# Mutations in a minibinder against a bacterial HTH hxlR-type domain-containing protein

Target, an HTH hxlR-type domain-containing protein: MIIDNSEMVFQIEEQQFHCAMDVTMHFIGGKWKTVVLWYLRNDKKRFSELKAHMPQITEKMLSIQLKQLEEDGLVNRVVYTSKPPLRVEYSLTEFGKTLLPLLNEIAGWGRKTGTEKGKIIKARE

Starting binder: MSRRERARAAVKAIAEAIIEWFLEKFPRLAERADEEQLRTILSLYRGLLRTVERLGLSEELKRRVREEAERAMELIRRRQ

Co-folded model of the target and the binder:
Amino acid sequence: MIIDNSEMVFQIEEQQFHCAMDVTMHFIGGKWKTVVLWYLRNDKKRFSELKAHMPQITEKMLSIQLKQLEEDGLVNRVVYTSKPPLRVEYSLTEFGKTLLPLLNEIAGWGRKTGTEKGKIIKARE
Amino acid sequence: MSRRERARAAVKAIAEAIIEWFLEKFPRLAERADEEQLRTILSLYRGLLRTVERLGLSEELKRRVREEAERAMELIRRRQ
Repeated sequence: MIIDNSEMVFQIEEQQFHCAMDVTMHFIGGKWKTVVLWYLRNDKKRFSELKAHMPQITEKMLSIQLKQLEEDGLVNRVVYTSKPPLRVEYSLTEFGKTLLPLLNEIAGWGRKTGTEKGKIIKARE
Repeated sequence: MSRRERARAAVKAIAEAIIEWFLEKFPRLAERADEEQLRTILSLYRGLLRTVERLGLSEELKRRVREEAERAMELIRRRQ
């Protein structure tokens, strides 16, 4: 998350978490699909933008998650160019958006837990 | 299976997996929680119940979430 033009993270003990959803997934065990859906909640994103939000996922794994979400009808993949380098963007489908009330509830818990059990610090560069 | 049916099934499967993870992890957290943390957990369980009803998830899952919400309420009452 961004505060005062600096990327901020939650720190709990010696571990850092990039957002409230990450905190939640730490406590309950998360699937990368859930975090991908969370980062698509407000706007479309390119692969590199998603990867930047999820530094611990490999590019191969992120590609697999996006492909599965697209095949399941939860994420749209749109190609804007016919020639390389291709510009590709991802967004939630209308069915993908039906998960947002649940995702907002669990992110809310993660934010309170991250604040109560840890602190918000400046992200490492 | 149609694209709509596949998407609806995928939404339910993801929601059920998320709720199942909470049911596996949260009872232990609730046993160690103070009253403020318990109220946060209870609020989350109530949100999970809304999702179970909104998405038509299983009655078994609904029962399990309701039971954990009742346990959290009892723990809060005992701390009062």

Nothing here has been tested experimentally; all structures and changes in binding are computed predictions.

## 1. A15F/E36G

This mutant is predicted to bind much more weakly than the starting design, which remains the working design. Binder Ala15, in helix 1, only grazes target Leu99 and Leu102, while Glu36, in helix 2, has no lasting partner. Phenylalanine may crowd the interface, or glycine may loosen the helix; the mutant cannot be placed reliably on the target.

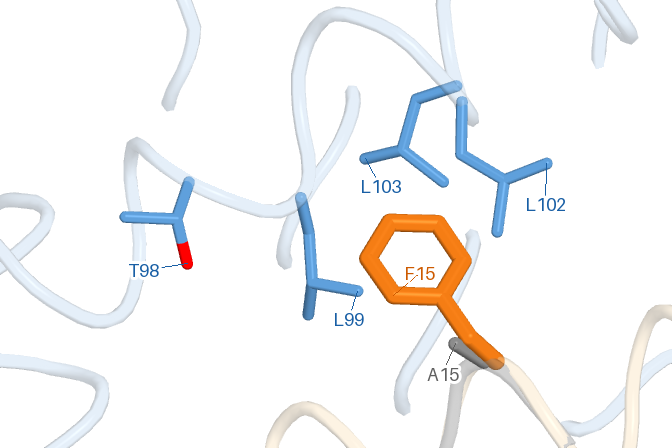
A15F overlaid on the earlier pose near target Leu99 and Leu102, with the old side chain gray, the new one orange and target residues blue. These views use one predicted model apiece and draw its polar contacts as dashes; the discussion ignores those that don't recur across predictions.

## 2. I14Q/L44K

Predicted binding is far weaker, with no dependable pose, and neither mutation is kept. Binder Ile14 (helix 1) rests against target Leu99, and binder Leu44 (helix 2) against target Ile106 and Trp109. Polar or charged replacements probably suit these hydrophobic partners poorly.

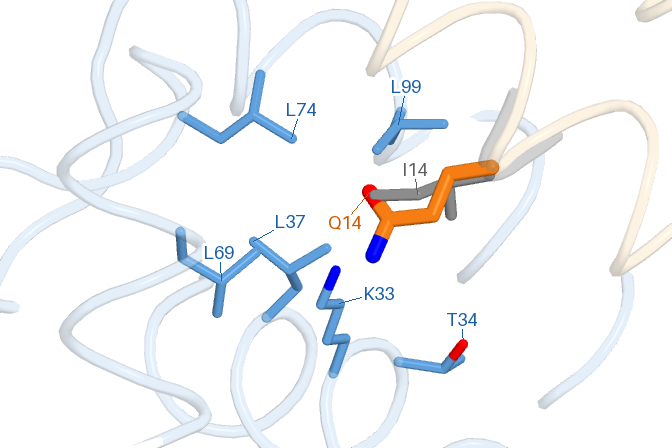
I14Q overlaid on the earlier pose near target Leu74 and Leu99.

## 3. R6W/E36M/R54E

The mutant is predicted to bind much more weakly and is discarded. Binder Arg6 (helix 1) forms a salt bridge with target Asp72 and hydrogen-bonds to the Glu71 backbone. Binder Arg54 (helix 2) hydrogen-bonds to the backbone of target Thr98 and touches Pro101. Losing both arginines could matter, but without a reliable pose, no single mutation can be blamed.

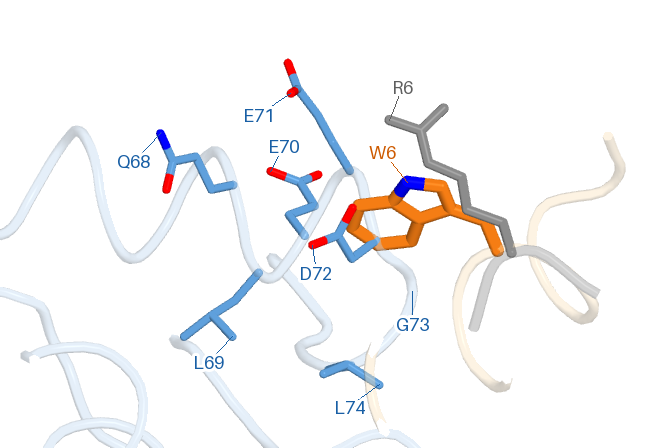
R6W overlaid on the earlier pose near target Glu71 and Asp72.

## 4. R6H/V11A/F22W

These helix 1 mutations greatly weaken predicted binding and are dropped. Besides removing binder Arg6, they shorten Val11, which meets target Phe95 and Leu99, and enlarge Phe22, which meets target Thr24, Ile28 and Ile106. A cavity or crowding could explain why the binding mode becomes uncertain.

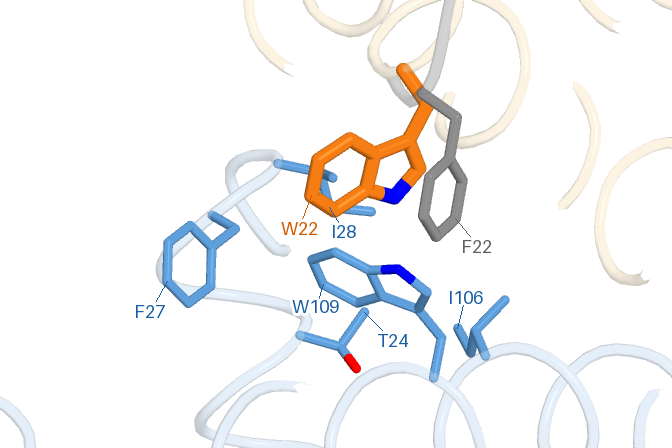
F22W overlaid on the earlier pose near target Thr24, Ile28 and Ile106.

## 5. L48S

This mutation alone is predicted to make binding far weaker, so leucine stays. Binder Leu48, in helix 2, only brushes target Leu102 and Ile106, too little to explain the loss of a reliable pose. It may instead support the binder's hydrophobic core, a role serine would fill poorly.

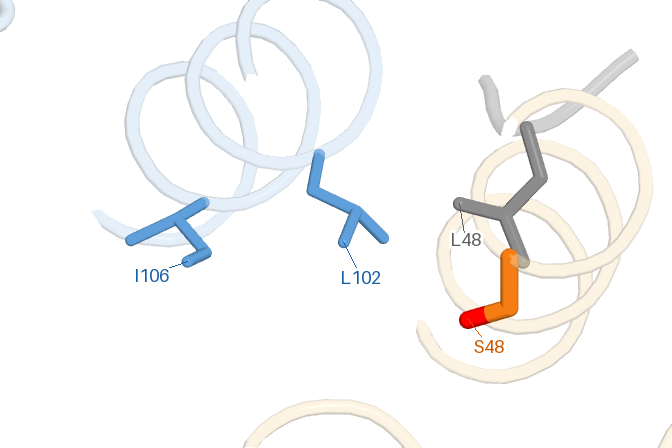
L48S beside target Leu102 and Ile106.

## 6. E36Q/S43E

The mutant is predicted to bind more tightly and becomes the working design. Neither helix 2 position previously held a steady contact. Now binder Gln36 lies against target Glu116, and binder Glu43 forms a salt bridge with target Lys112. Removing one negative charge near an acid and adding another near a base may both help.

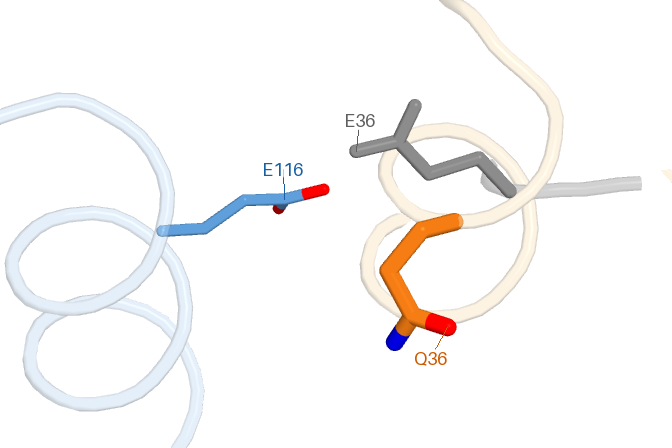
E36Q beside target Glu116.

## 7. A15G/E43L/L44A

Much weaker binding is predicted, and the working design stands. The mutations remove binder Glu43's salt bridge with target Lys112 and truncate binder Leu44, here touching target Glu105 and Trp109. Glycine at position 15 may also destabilize helix 1. No trustworthy pose emerges to distinguish these explanations.

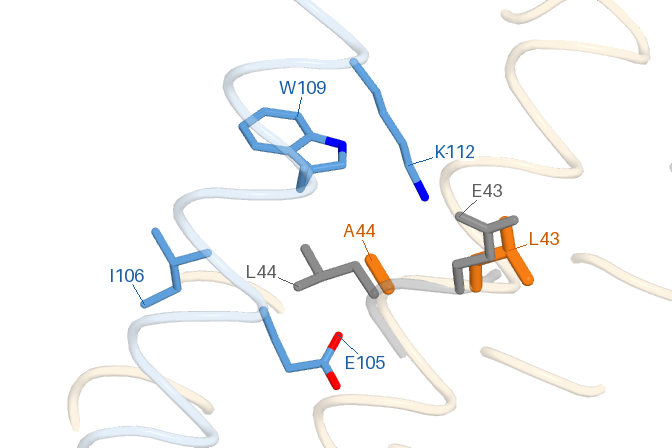
L44A/E43L overlaid on the earlier pose near target Glu105, Trp109 and Lys112.

## 8. A17P

The proline mutant is predicted to bind more weakly and is set aside. Binder Ala17's faint contact with target Thr24 disappears. Binder Trp21 gains contact with target Phe27, but the distant salt bridge between binder Glu43 and target Lys112 breaks. Proline interrupts helical hydrogen bonding, so distortion of helix 1 is a plausible cause.

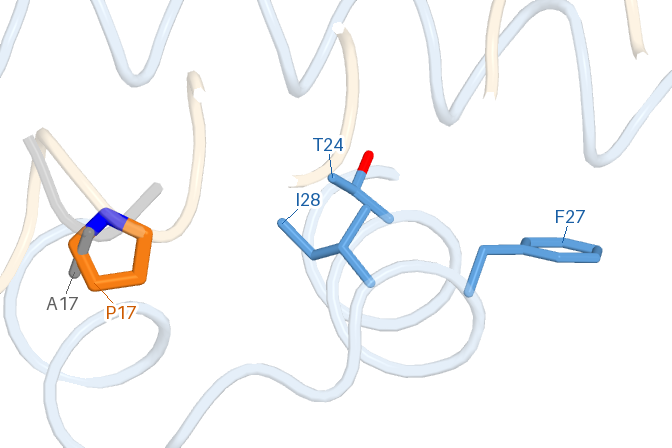
A17P near target Thr24, Phe27 and Ile28.

## 9. R6L/Q36L/Q37G

Predicted binding weakens sharply, and the mutant is not retained. Leucine cannot reproduce binder Arg6's polar bonds to target Glu71 and Asp72. In helix 2, binder Gln36 and Gln37 adjoin target Glu116 and Lys117, charged partners that leucine and glycine probably complement poorly. The mutant's placement is unresolved.

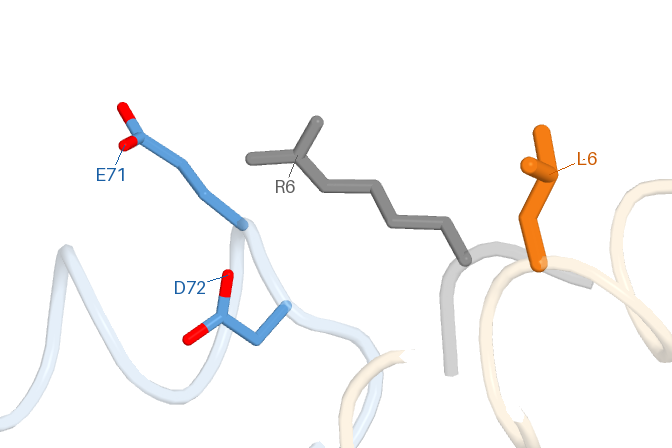
R6L overlaid on the earlier pose near target Glu71 and Asp72.

## 10. Q37E

With this mutation, the binder is predicted to bind more tightly, making it the new working design. Where binder Gln37 simply touched target Lys117, glutamate forms a salt bridge, apparently outweighing repulsion from nearby target Glu116. Binder Trp21 also gains contact with target Met25. Binder Arg6 loses both polar bonds, suggesting that they are dispensable here.

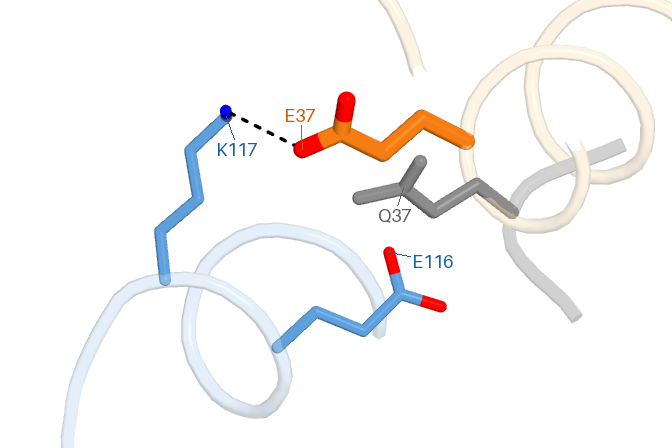
Q37E beside target Glu116 and Lys117.

## 11. A10N/I18L/W21Q

This helix 1 mutant is predicted to bind more tightly and is carried forward. Binder Ala10 touched target Asp72 and Leu74; asparagine keeps the Asp72 contact and hydrogen-bonds to its backbone. Binder Leu18 retains isoleucine's contact with target Ile106 while exchanging Leu102 for Thr34.

Binder Trp21 lay across target Met25, Ile28, Gly30 and Lys31; glutamine still touches Ile28 and hydrogen-bonds to the Ile28 and Gly29 backbone. Binder Leu44 loses contact with target Glu105. Amides suit exposed backbone, which may explain the gain, though no mutation is isolated.

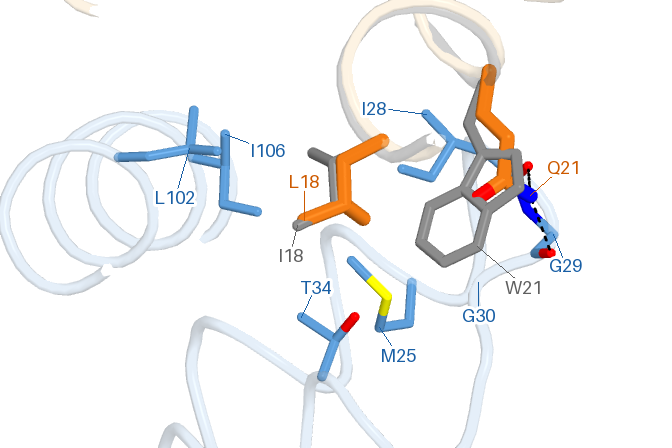
W21Q/I18L near target Ile28, Gly29, Thr34 and Ile106.

## 12. F22A/F26L/T40N

Predicted binding is essentially unchanged, so the working design stays. Binder Ala22 only skims target Ile28, giving up phenylalanine's contacts with Thr24 and Ile106, and binder Gln21 lets go of Ile28. Binder Leu26 (helix 1) preserves phenylalanine's contacts with target Ile28 and Trp109. Binder Asn40 (helix 2) touches target Lys112, as threonine did, and adds a hydrogen bond to Glu116, perhaps offsetting the losses.

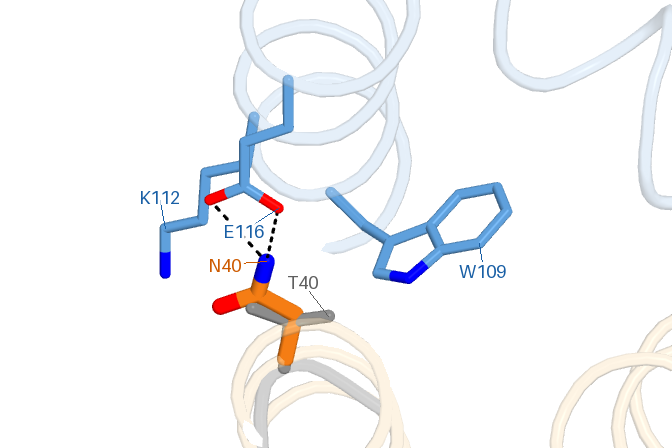
T40N near target Trp109, Lys112 and Glu116.

## 13. R4W/E37D

The pair is predicted to weaken binding and is not adopted. Binder Trp4, in helix 1, meets target Phe95 just as arginine did. Binder Asp37 keeps the salt bridge to target Lys117 but lies near Glu116. Repulsion may contribute, although glutamate tolerated that proximity in mutant 10, so the contacts leave the decline largely unexplained.

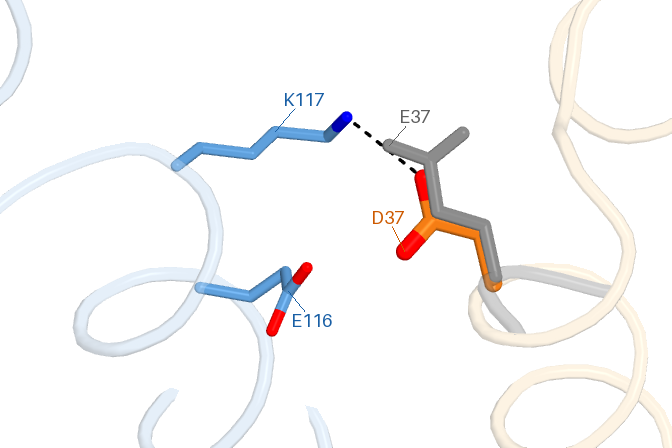
E37D beside target Glu116 and Lys117.

## 14. Q21M/F22V

This mutant is predicted to bind about as tightly as the working design, which is retained. Binder Met21 trades glutamine's backbone hydrogen bonds for nonpolar contact with target Ile28 and Gly30. Binder Val22 reaches target Ile28 but no longer Thr24 or Ile106. Possibly compensating, binder Leu18 gains contact with target Leu102, and binder Leu44 with target Glu105.

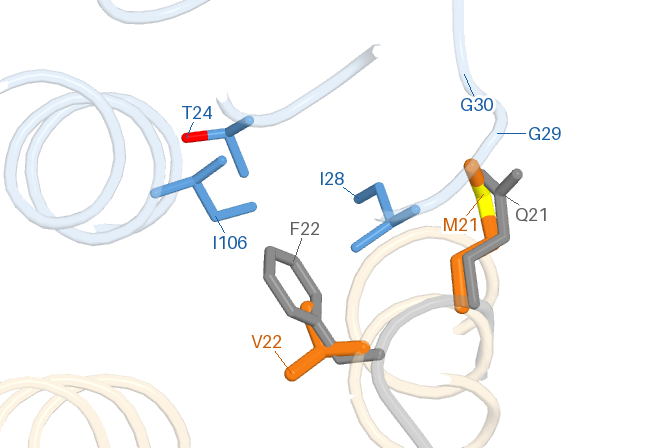
Q21M/F22V near target Thr24, Ile28, Gly30 and Ile106.

## 15. T51Q

No appreciable change in binding is predicted, and threonine is kept. Binder Thr51, in helix 2, touches target Leu102; the longer glutamine also reaches Pro101. Its amide finds no hydrogen-bonding partner on the target, which may be why the extra reach brings no benefit.

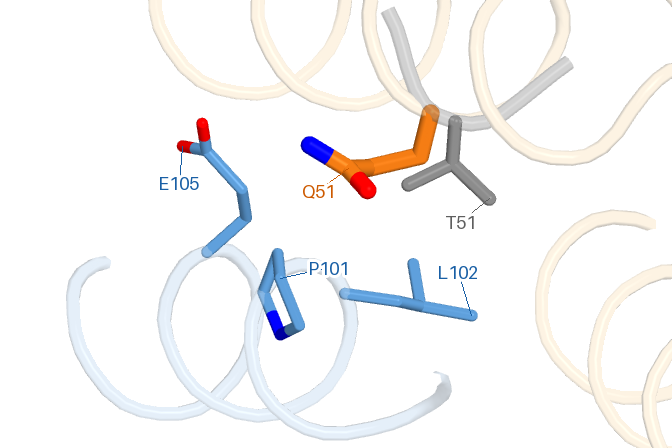
T51Q near target Pro101 and Leu102.

## 16. F26W/E37Q/L48V

The mutant is predicted to bind far more weakly, lacks a credible pose and is discarded. Reverting binder Glu37 forfeits its salt bridge with target Lys117, but earlier working designs tolerated glutamine there. Likelier causes are the bulk of binder Trp26 against target Ile28 and Trp109, or poorer core support from binder Val48.

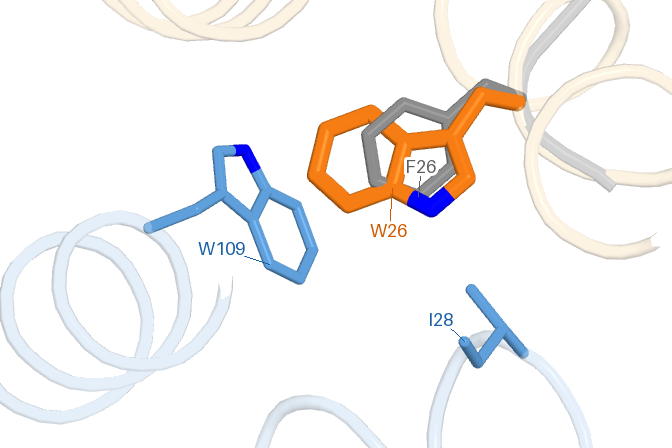
F26W overlaid on the earlier pose near target Ile28 and Trp109.

## 17. F22Y/F26E/L44D

Together these mutations make predicted binding much weaker, leaving the working design unchanged. Binder Phe22, Phe26 and Leu44 cover the hydrophobic surface formed by target Ile28, Ile106 and Trp109. Burying a hydroxyl and two carboxylates there is probably costly, consistent with the absence of a well-defined pose.

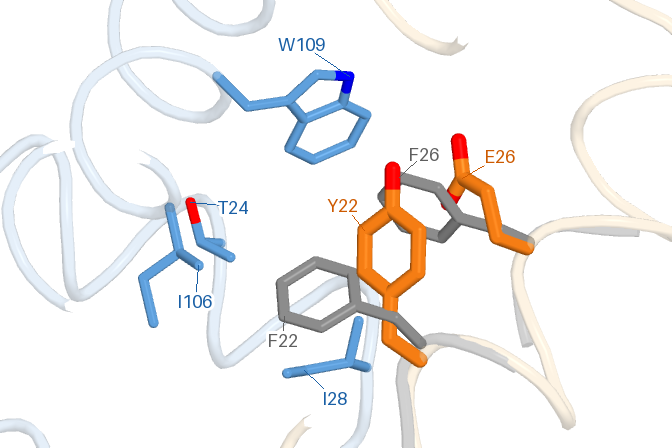
F22Y/F26E overlaid on the earlier pose near target Ile28, Ile106 and Trp109.

## Final design and target preferences

The best design is mutant 11, carrying A10N/I18L/W21Q/E36Q/Q37E/S43E. It is predicted to bind much more tightly than the starting design, with a confidently modelled interface.

Final binder: MSRRERARANVKAIAEALIEQFLEKFPRLAERADEQELRTILELYRGLLRTVERLGLSEELKRRVREEAERAMELIRRRQ

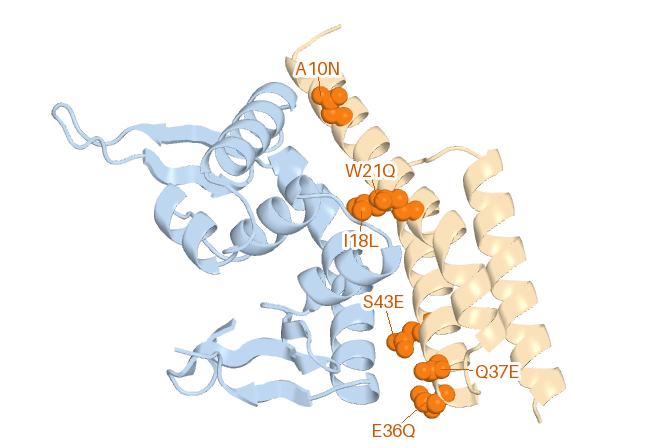
The final complex, with the target pale blue, the binder pale orange and side chains that differ from the start as orange spheres.

The predictions favor hydrophobic cover over the target's nonpolar surface: binder Val11 and Ile14 at target Leu99, Leu18 at target Ile106, and Phe26 and Leu44 at target Trp109. Binder Leu48 appears important despite little direct contact. Position 22 accepts smaller nonpolar residues, and position 26 leucine, at least alongside other mutations.

Around this surface, they favor glutamates at binder positions 37 and 43, paired with target Lys117 and Lys112, and neutral glutamine at 36. Binder Arg50 bridges to target Glu105, while Arg54 bonds to the target Thr98 backbone. Amides at binder positions 10 and 21 suit the target backbone at Asp72 and Ile28–Gly29, although methionine at 21 fares comparably when paired with Val22.

The predictions argue against proline at binder position 17 and serine at 48. With less certainty, because these mutations came in combinations, they also disfavor helical glycines, charges on the hydrophobic face, and larger side chains at binder positions 15, 22 and 26.